# Editing a nanobody against a Chromatiaceae calcium-binding protein

The target is a calcium-binding protein from Chromatiaceae, possibly a single domain of it: MPKHQIDEEREERIETEVLVDTYNDEEAVAGWSCYLGEKLSFPFQARCIKESQRSPLKLGETVQVLGMINDDECLTDMAVEVAWAGRTCGVPLSHLQGIDVDEQTAEAIADWQYWLASGNRL

The binder is a nanobody of 124 residues, which starts as: QVQLQESGGGLVQAGGSLRLSCAASGRTFRDLSIGWFRQAPGKEREFVAAVDAFDGSTYYADSVKGRFTISRDNAKNTVFLQMNSLKPEDTAVYYCAGAYVVVDPSPESWYDYWGKGTQVTVSS

Predicted complex (target, then binder):
Amino acid sequence: MPKHQIDEEREERIETEVLVDTYNDEEAVAGWSCYLGEKLSFPFQARCIKESQRSPLKLGETVQVLGMINDDECLTDMAVEVAWAGRTCGVPLSHLQGIDVDEQTAEAIADWQYWLASGNRL
Amino acid sequence: QVQLQESGGGLVQAGGSLRLSCAASGRTFRDLSIGWFRQAPGKEREFVAAVDAFDGSTYYADSVKGRFTISRDNAKNTVFLQMNSLKPEDTAVYYCAGAYVVVDPSPESWYDYWGKGTQVTVSS
């Protein structure tokens, strides 16, 4: 279990901007989907920081992130569409780290990673 | 855009101490992991120390463990490298580097933002 520092400012932002008026898992998914869709400035470049069998990406590989995927498939992670090898594919946002992104995008990605690392799941 | 600036370098006698500072612009500093690298004349740039933004973990090269301490102050948007018991072989240009991810802190290829460097010279 990773140890992470408590970030009270981020905790408050998540509670008041992402999960405001959410009372179940479906509402939490919608809250995160809405927040990330609003805050991320697509397209942006990102680097793969985690491999999985669901994704063709390798550690350190750079991709262009195109947008949020409509996430009927995302029970535990938010998915994004990426341009890769001349085509597009879906990967978990938590497997990516933005490169030279604006501060709003960087903050929102960090909020999502923080929430997952706190042991939360959608 | 995030910008990094080092300060605190200088000339010091062996056995002495220096504290380097890495100041960062922007409100996302708290999400930025910071590493220190150094390059001596005629040598490749090498990892010195890093602090992870996510969990505050610190990492050190074997050559500096026990002598150098990395710390961060998010209120000041600054990371410090306290260098004690300095040796002539610590003489180098020290670079501050930043990344939003720390998968492996030692390869410089993971770091996207770099300062211009500050000279540390340790005389015998």

The site includes a helical stretch of the target running from Glu103 to Ala117, a patch of mixed charge around Asp7, Glu9 and Arg10, and strands and loops carrying Arg47, Ile49, Leu59, Gln97 and Asp100. Both chains are numbered sequentially, without an antibody numbering scheme.

All structures here are computed, and each outcome comes from comparing predicted interfaces, with nothing measured. Every step edits the nanobody's parent sequence, meaning the best design so far.

## The base of CDR3 and the CDR1 loop

Step 1. Consider Tyr113Lys in CDR3. Does it raise, lower or preserve binding?

Prediction: It raises it. The starting nanobody cannot be placed on the target with confidence, so there are no old contacts to compare. The new lysine just grazes the target's Asp100. A positive charge plausibly suits that acidic neighbor, though so faint a contact explains little. Lys113 is carried forward.

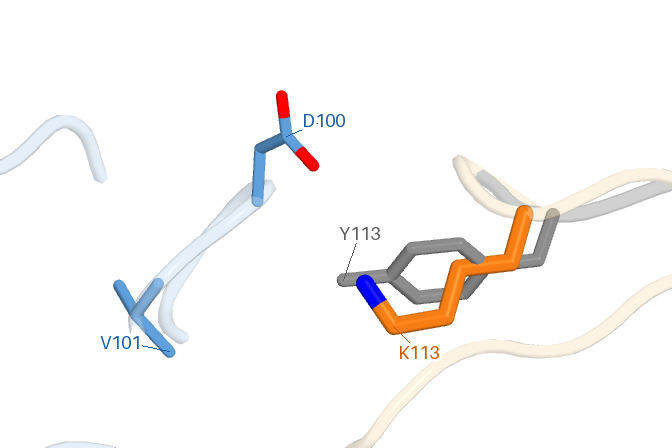
Tyr113Lys near target Asp100 and Val101, with the old side chain gray, the new one orange and target residues blue. Each close-up shows one of several predicted models, with close polar atoms joined by dashes; the discussion ignores those that don't recur across predictions.

Step 2. Does Arg30Lys, in CDR1, enhance binding to the target?

Prediction: Yes, it does. Arginine forms salt bridges with the target's Asp7 and Glu9 but lies close to the target's Arg10 and Arg13. Lysine keeps both bridges, packs against Asp7 and is no longer near Arg13, which probably eases repulsion. Meanwhile the binder's Tyr100 gains packing on target Gln97, and the binder's Val101 loses a backbone hydrogen bond to it. Lys30 joins the parent sequence.

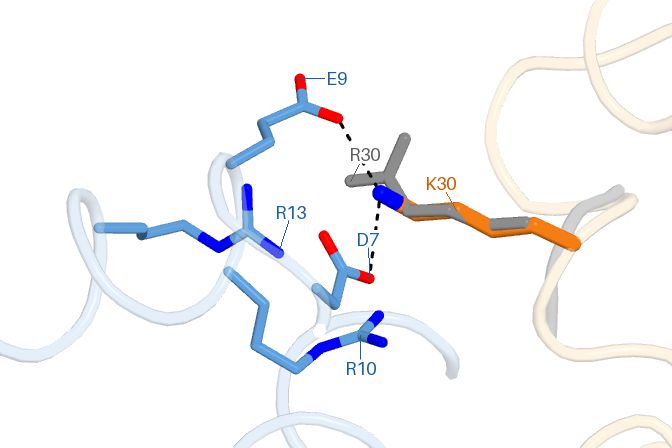
Arg30Lys with target Asp7, Glu9, Arg10 and Arg13.

Step 3. Suppose Thr28Ile is introduced into CDR1. What happens to binding?

Prediction: It probably weakens sharply. Threonine hydrogen-bonds to the target's Glu103 through both backbone and side chain, and packs against Glu103 and Glu107. With isoleucine, no reliable pose emerges. Both residues are branched, but isoleucine has no hydroxyl, so the likely cost is a greasy group where a carboxylate needs a partner. Thr28 stays.

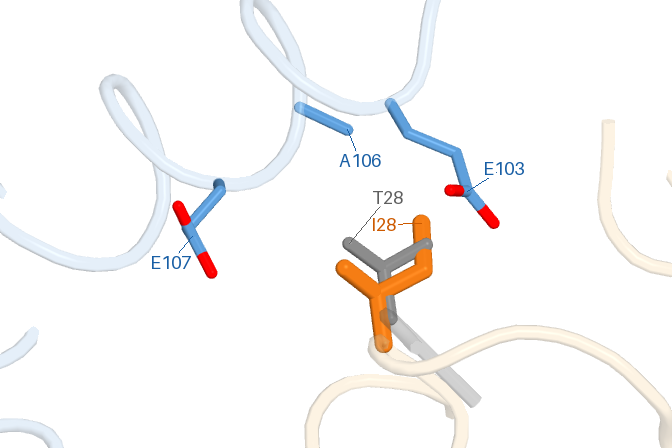
Thr28Ile with target Glu103, Ala106 and Glu107.

Step 4. Take Thr28Lys+Gly56Tyr, in CDR1 and CDR2. Does binding rise, fall or hold?

Prediction: It falls steeply. In the parent sequence, Thr28 is bonded to target Glu103 and Gly56 only brushes target Gln5; the variant has no dependable placement. Lysine may be too long to copy threonine's close fit, or tyrosine may crowd its surroundings, but the two effects cannot be separated. Neither edit is kept.

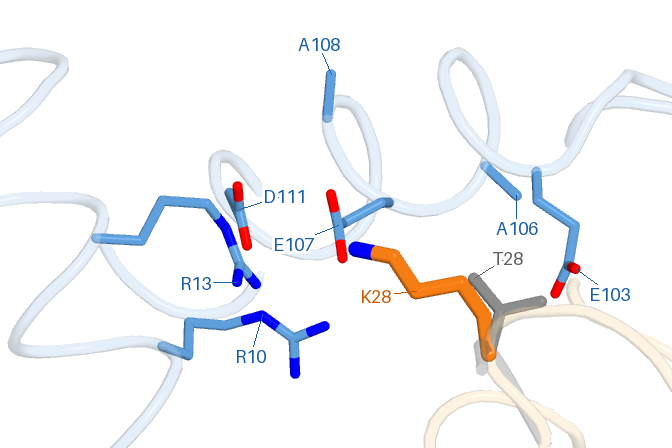
Thr28Lys, with the variant laid onto the earlier pose, among target residues including Glu103, Glu107 and Asp111.

## The middle of CDR3 and the edge of CDR1

Step 5. Does Val101Pro, in CDR3, strengthen binding?

Prediction: No, it greatly reduces it. The binder's valine rests against the target's Ile49 and Gln97, whereas the proline variant finds no convincing pose. Proline restricts the backbone and removes its amide hydrogen, which may keep the loop from taking the shape this surface needs. The edit is dropped.

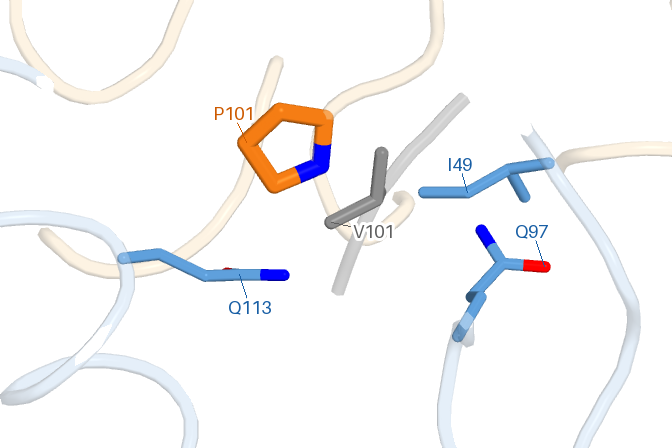
Val101Pro with target Ile49, Gln97 and Gln113.

Step 6. What would Gly26Lys, at the start of CDR1, do to binding?

Prediction: It would probably weaken it badly. Glycine makes only glancing contact with the target's Glu103, and with lysine the complex can no longer be modelled with confidence. Opposite charges might seem a natural match here, and the contacts do not explain the loss. The parent sequence is unchanged.

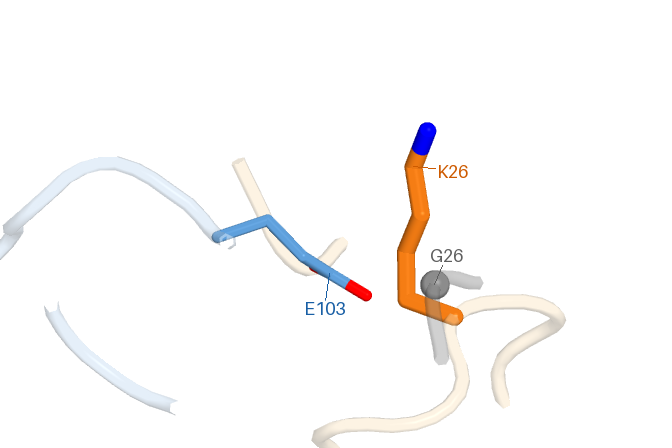
Gly26Lys beside target Glu103.

Step 7. Consider Tyr100Asn in CDR3. Is binding raised, lowered or preserved?

Prediction: It is lowered by a wide margin. Tyrosine packs on the target's Gln97 and Ala106, and its backbone hydrogen-bonds to Gln97. Asparagine retains only the Gln97 packing, although the binder's Val101 picks up a backbone bond to that residue. A small polar group apparently cannot replace a ring that reaches across to the helix. Tyr100 stays.

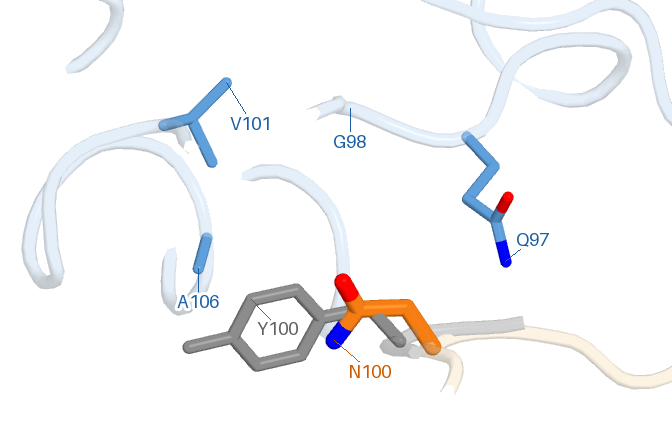
Tyr100Asn with target Gln97, Gly98, Val101 and Ala106.

Step 8. Does the Val101Ala variant bind the target better?

Prediction: Yes, it does. Alanine keeps valine's packing on target Gln97 and gives up target Ile49. The binder's Tyr100 now packs on the target's own Val101, while the binder's Val103 loses contact with target Leu59. A smaller side chain may let the loop settle more comfortably, though this exchange of contacts does not clearly account for the gain. Ala101 is carried forward.

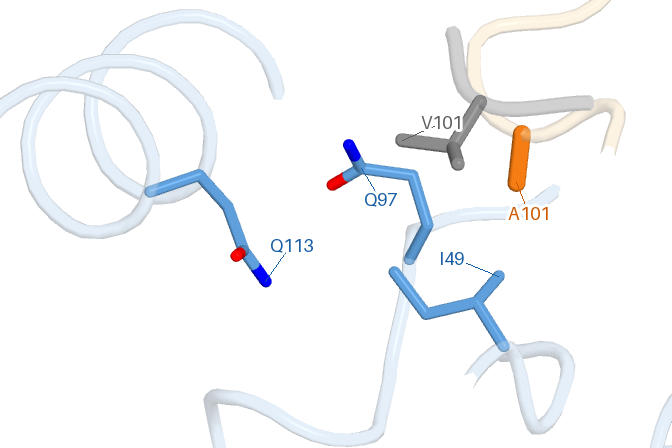
Val101Ala with target Ile49, Gln97 and Gln113.

## The surfaces around target Arg47 and the helix

Step 9. Suppose Gly26Leu+Trp110Glu is introduced, editing CDR1 and CDR3 together. How does binding respond?

Prediction: It likely improves. Leucine packs against target Glu103, which glycine hardly reached. Tryptophan packs on the target's Arg47 and Gly60 and makes a backbone hydrogen bond to Arg47; glutamate replaces these contacts with a salt bridge to Arg47.

The change spreads. The binder's Arg27 gains a salt bridge to Glu103, its Ala101 a backbone bond to Arg47, and its Val103 packing on Arg47. The binder's Gln1 lets go of target Asp100, and its Phe54 leaves target His4. Better charge pairing may contribute, but neither edit can be credited alone. Both enter the parent sequence.

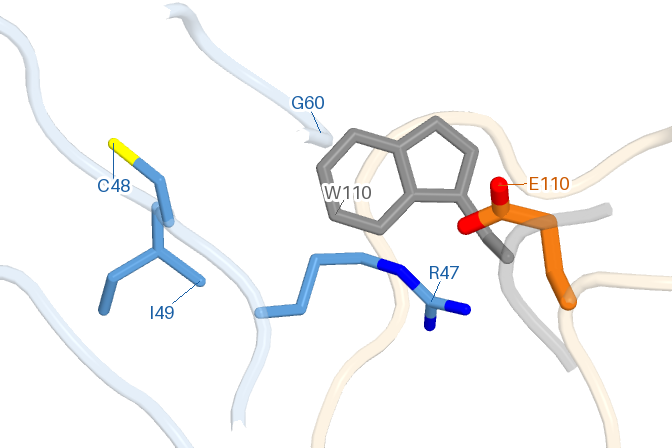
Trp110Glu with target Arg47, Cys48, Ile49 and Gly60.

Step 10. Take Phe54Tyr in CDR2. Does it raise, lower or preserve binding?

Prediction: It roughly preserves it. Phenylalanine lies against Gln113 and Ala117 of the target's helix. Tyrosine packs on target Pro2 instead, and the binder's Asp31 loses its packing on target Ala110. The ring seems able to trade one resting place for another with no net benefit, so Phe54 stays.

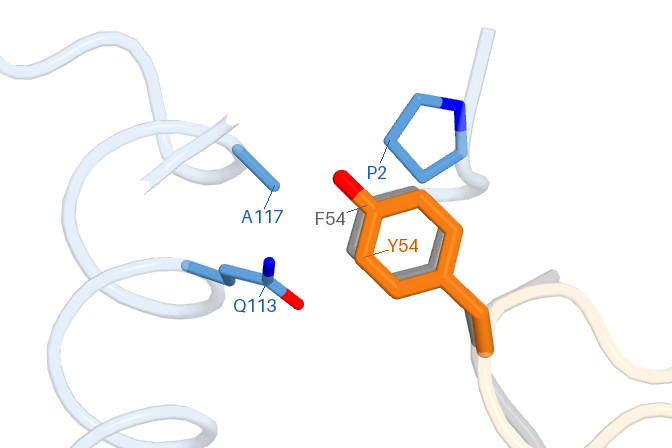
Phe54Tyr with target Pro2, Gln113 and Ala117.

Step 11. Does Tyr100Glu enhance binding?

Prediction: No, it reduces it severely. The tyrosine now sits on the target's Val101 and Ala106, and with glutamate no trustworthy pose remains. The edit puts a negative charge against nonpolar residues in an already acidic region. Together with the asparagine result, this suggests a need for a large, mostly nonpolar side chain. Tyr100 is retained.

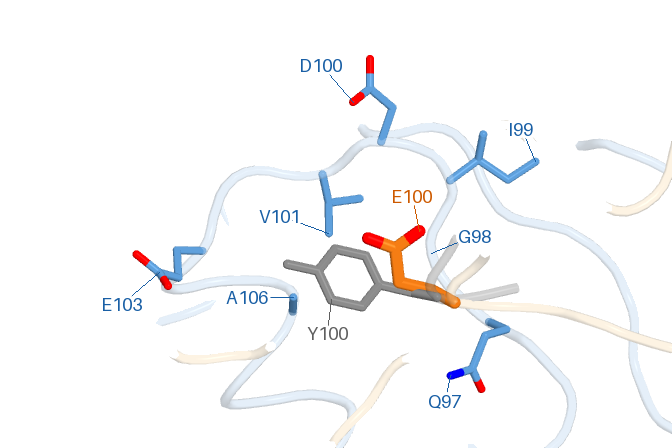
Tyr100Glu with target residues including Asp100, Val101, Glu103 and Ala106.

Step 12. What happens to binding if CDR3 receives Val103Ser?

Prediction: It probably becomes much weaker. In the current parent sequence, valine nestles against the target's Arg47, Ile49 and Leu59. Serine merely skims Arg47, Cys48 and Gly60. It is likely too small and polar to cover the hydrophobic patch formed by Ile49 and Leu59. Val103 stays.

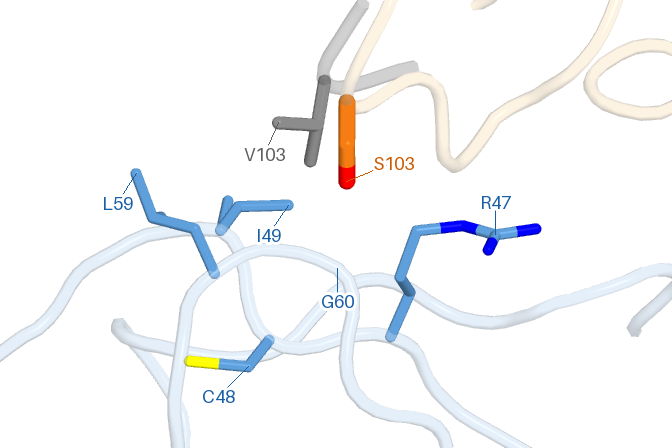
Val103Ser with target Arg47, Cys48, Ile49, Leu59 and Gly60.

## The contacts to target Glu103, Gln97 and Asp100

Step 13. Consider Leu26Met. Does binding go up, go down or stay level?

Prediction: It stays about level. Both side chains pack on target Glu103. The binder's Arg27 loses its salt bridge there but gains packing on target Glu107, and the binder's Tyr100 regains target Gln97. Position 26 evidently has room for a sizeable uncharged residue, so lysine's earlier result may reflect charge more than bulk, although the parent sequence differed then. Leu26 remains.

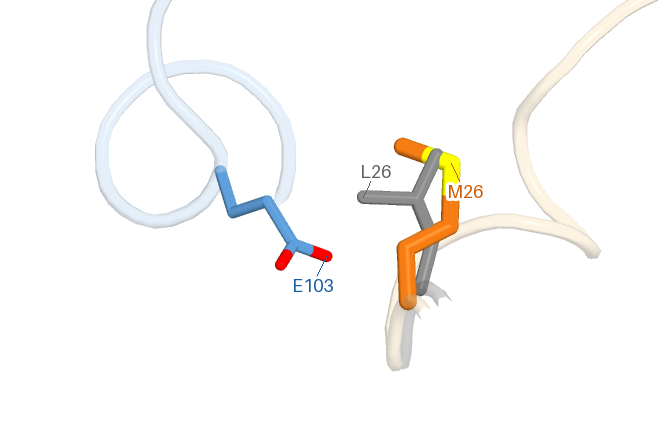
Leu26Met beside target Glu103.

Step 14. Does Ala101Thr+Glu110Trp, a pair of CDR3 edits, improve binding?

Prediction: No, it reduces it. Threonine packs on target Ile49 and Gln97, as valine did, but lacks alanine's backbone bond to target Arg47. Tryptophan recovers its backbone bond to Arg47 and its packing on Arg47 and Gly60, at the cost of the salt bridge. The binder's Val103 loses Arg47, and its Asp112 moves off target Asp100, shedding both packing and a like-charge encounter. Either edit could be responsible, and neither is kept.

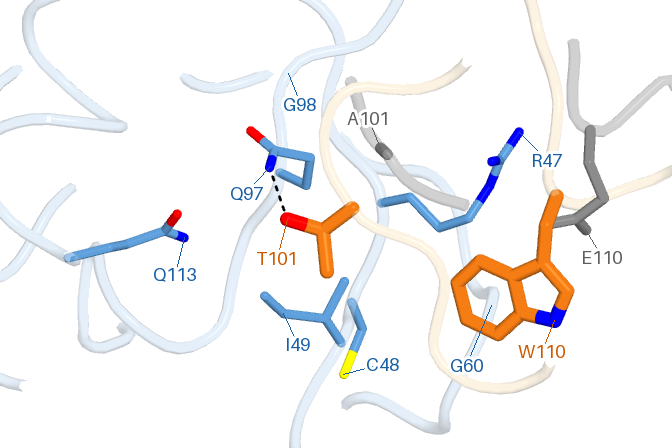
Ala101Thr+Glu110Trp with target residues including Arg47, Ile49, Gly60 and Gln97.

Step 15. Suppose Arg27Pro is placed in CDR1. What becomes of binding?

Prediction: It likely drops a long way. Arginine forms salt bridges with the target's Glu103 and Glu107, and also packs on Glu103 and bonds to it through the backbone. Proline, with neither a charge nor an amide hydrogen, scarcely meets either glutamate, which probably explains the drop. The binder's Thr28 gains packing on target Ala106 and its Tyr100 a hydrogen bond to Glu103, but these do not compensate, and its Val103 slips off target Ile49. Arg27 stays.

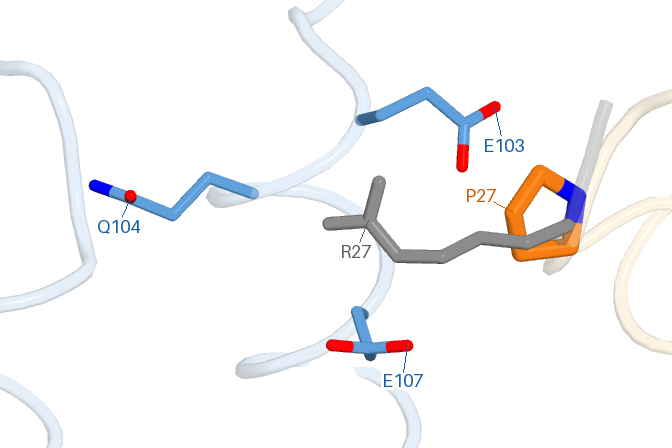
Arg27Pro with target Glu103, Gln104 and Glu107.

Step 16. Take Lys113Met. Does it raise, lower or preserve binding?

Prediction: It lowers it. In this parent sequence, lysine forms a full salt bridge with target Asp100. Methionine is similarly long but neutral and holds no stable contact with the target, and the bridge from the binder's Glu110 to target Arg47 disappears too. Charge therefore seems to be what counts here, in keeping with lysine's advantage over tyrosine. Lys113 stays.

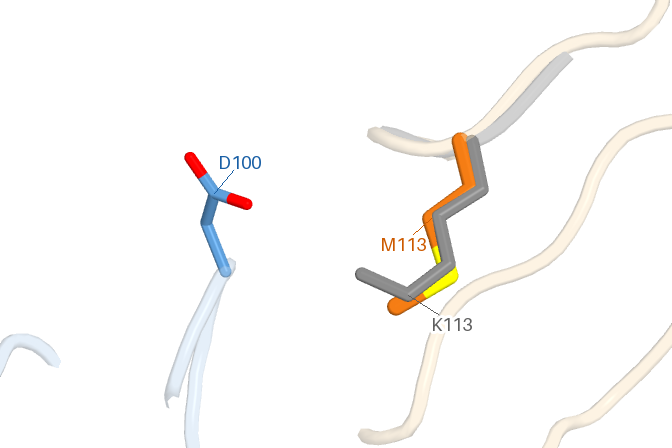
Lys113Met beside target Asp100.

## What this target wants from a binder

The best design comes from step 9 and carries Gly26Leu+Arg30Lys+Val101Ala+Trp110Glu+Tyr113Lys. Its interface is modelled with confidence, and it is predicted to bind far better than the starting nanobody.

Its sequence is: QVQLQESGGGLVQAGGSLRLSCAASLRTFKDLSIGWFRQAPGKEREFVAAVDAFDGSTYYADSVKGRFTISRDNAKNTVFLQMNSLKPEDTAVYYCAGAYAVVDPSPESEYDKWGKGTQVTVSS

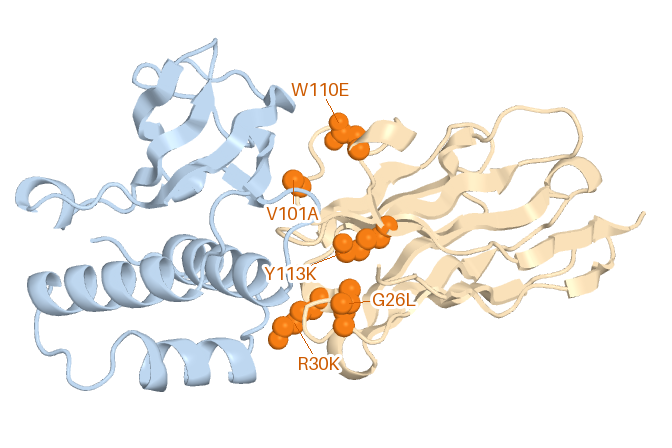
The final complex, with the target pale blue, the binder pale orange and side chains that differ from the start as orange spheres.

In CDR1, the predictions favor a close polar grip on the target's Glu103 and Glu107, with arginine at binder position 27 and threonine's hydroxyl at 28. Leucine or methionine fits beside them at 26. Lysine at 30 pairs with target Asp7 and Glu9, while the binder's Asp31 pairs with target Arg10. In CDR2, either phenylalanine or tyrosine serves at 54.

In CDR3, they favor a nonpolar center: tyrosine at 100 over the target's Val101 and Ala106, a small alanine at 101 against target Gln97, and valine at 103 on target Ile49 and Leu59. Charges complete the interface, with lysine at 113 facing target Asp100 and glutamate at 110 facing target Arg47, though that glutamate is only ever tested alongside another edit.

They disfavor proline at binder positions 27 and 101, isoleucine at 28, smaller polar or acidic replacements at 100, serine at 103 and loss of the charge at 113. They also disfavor lysine at 26, so a nearby acidic residue on the target is not reason enough to add a positive charge.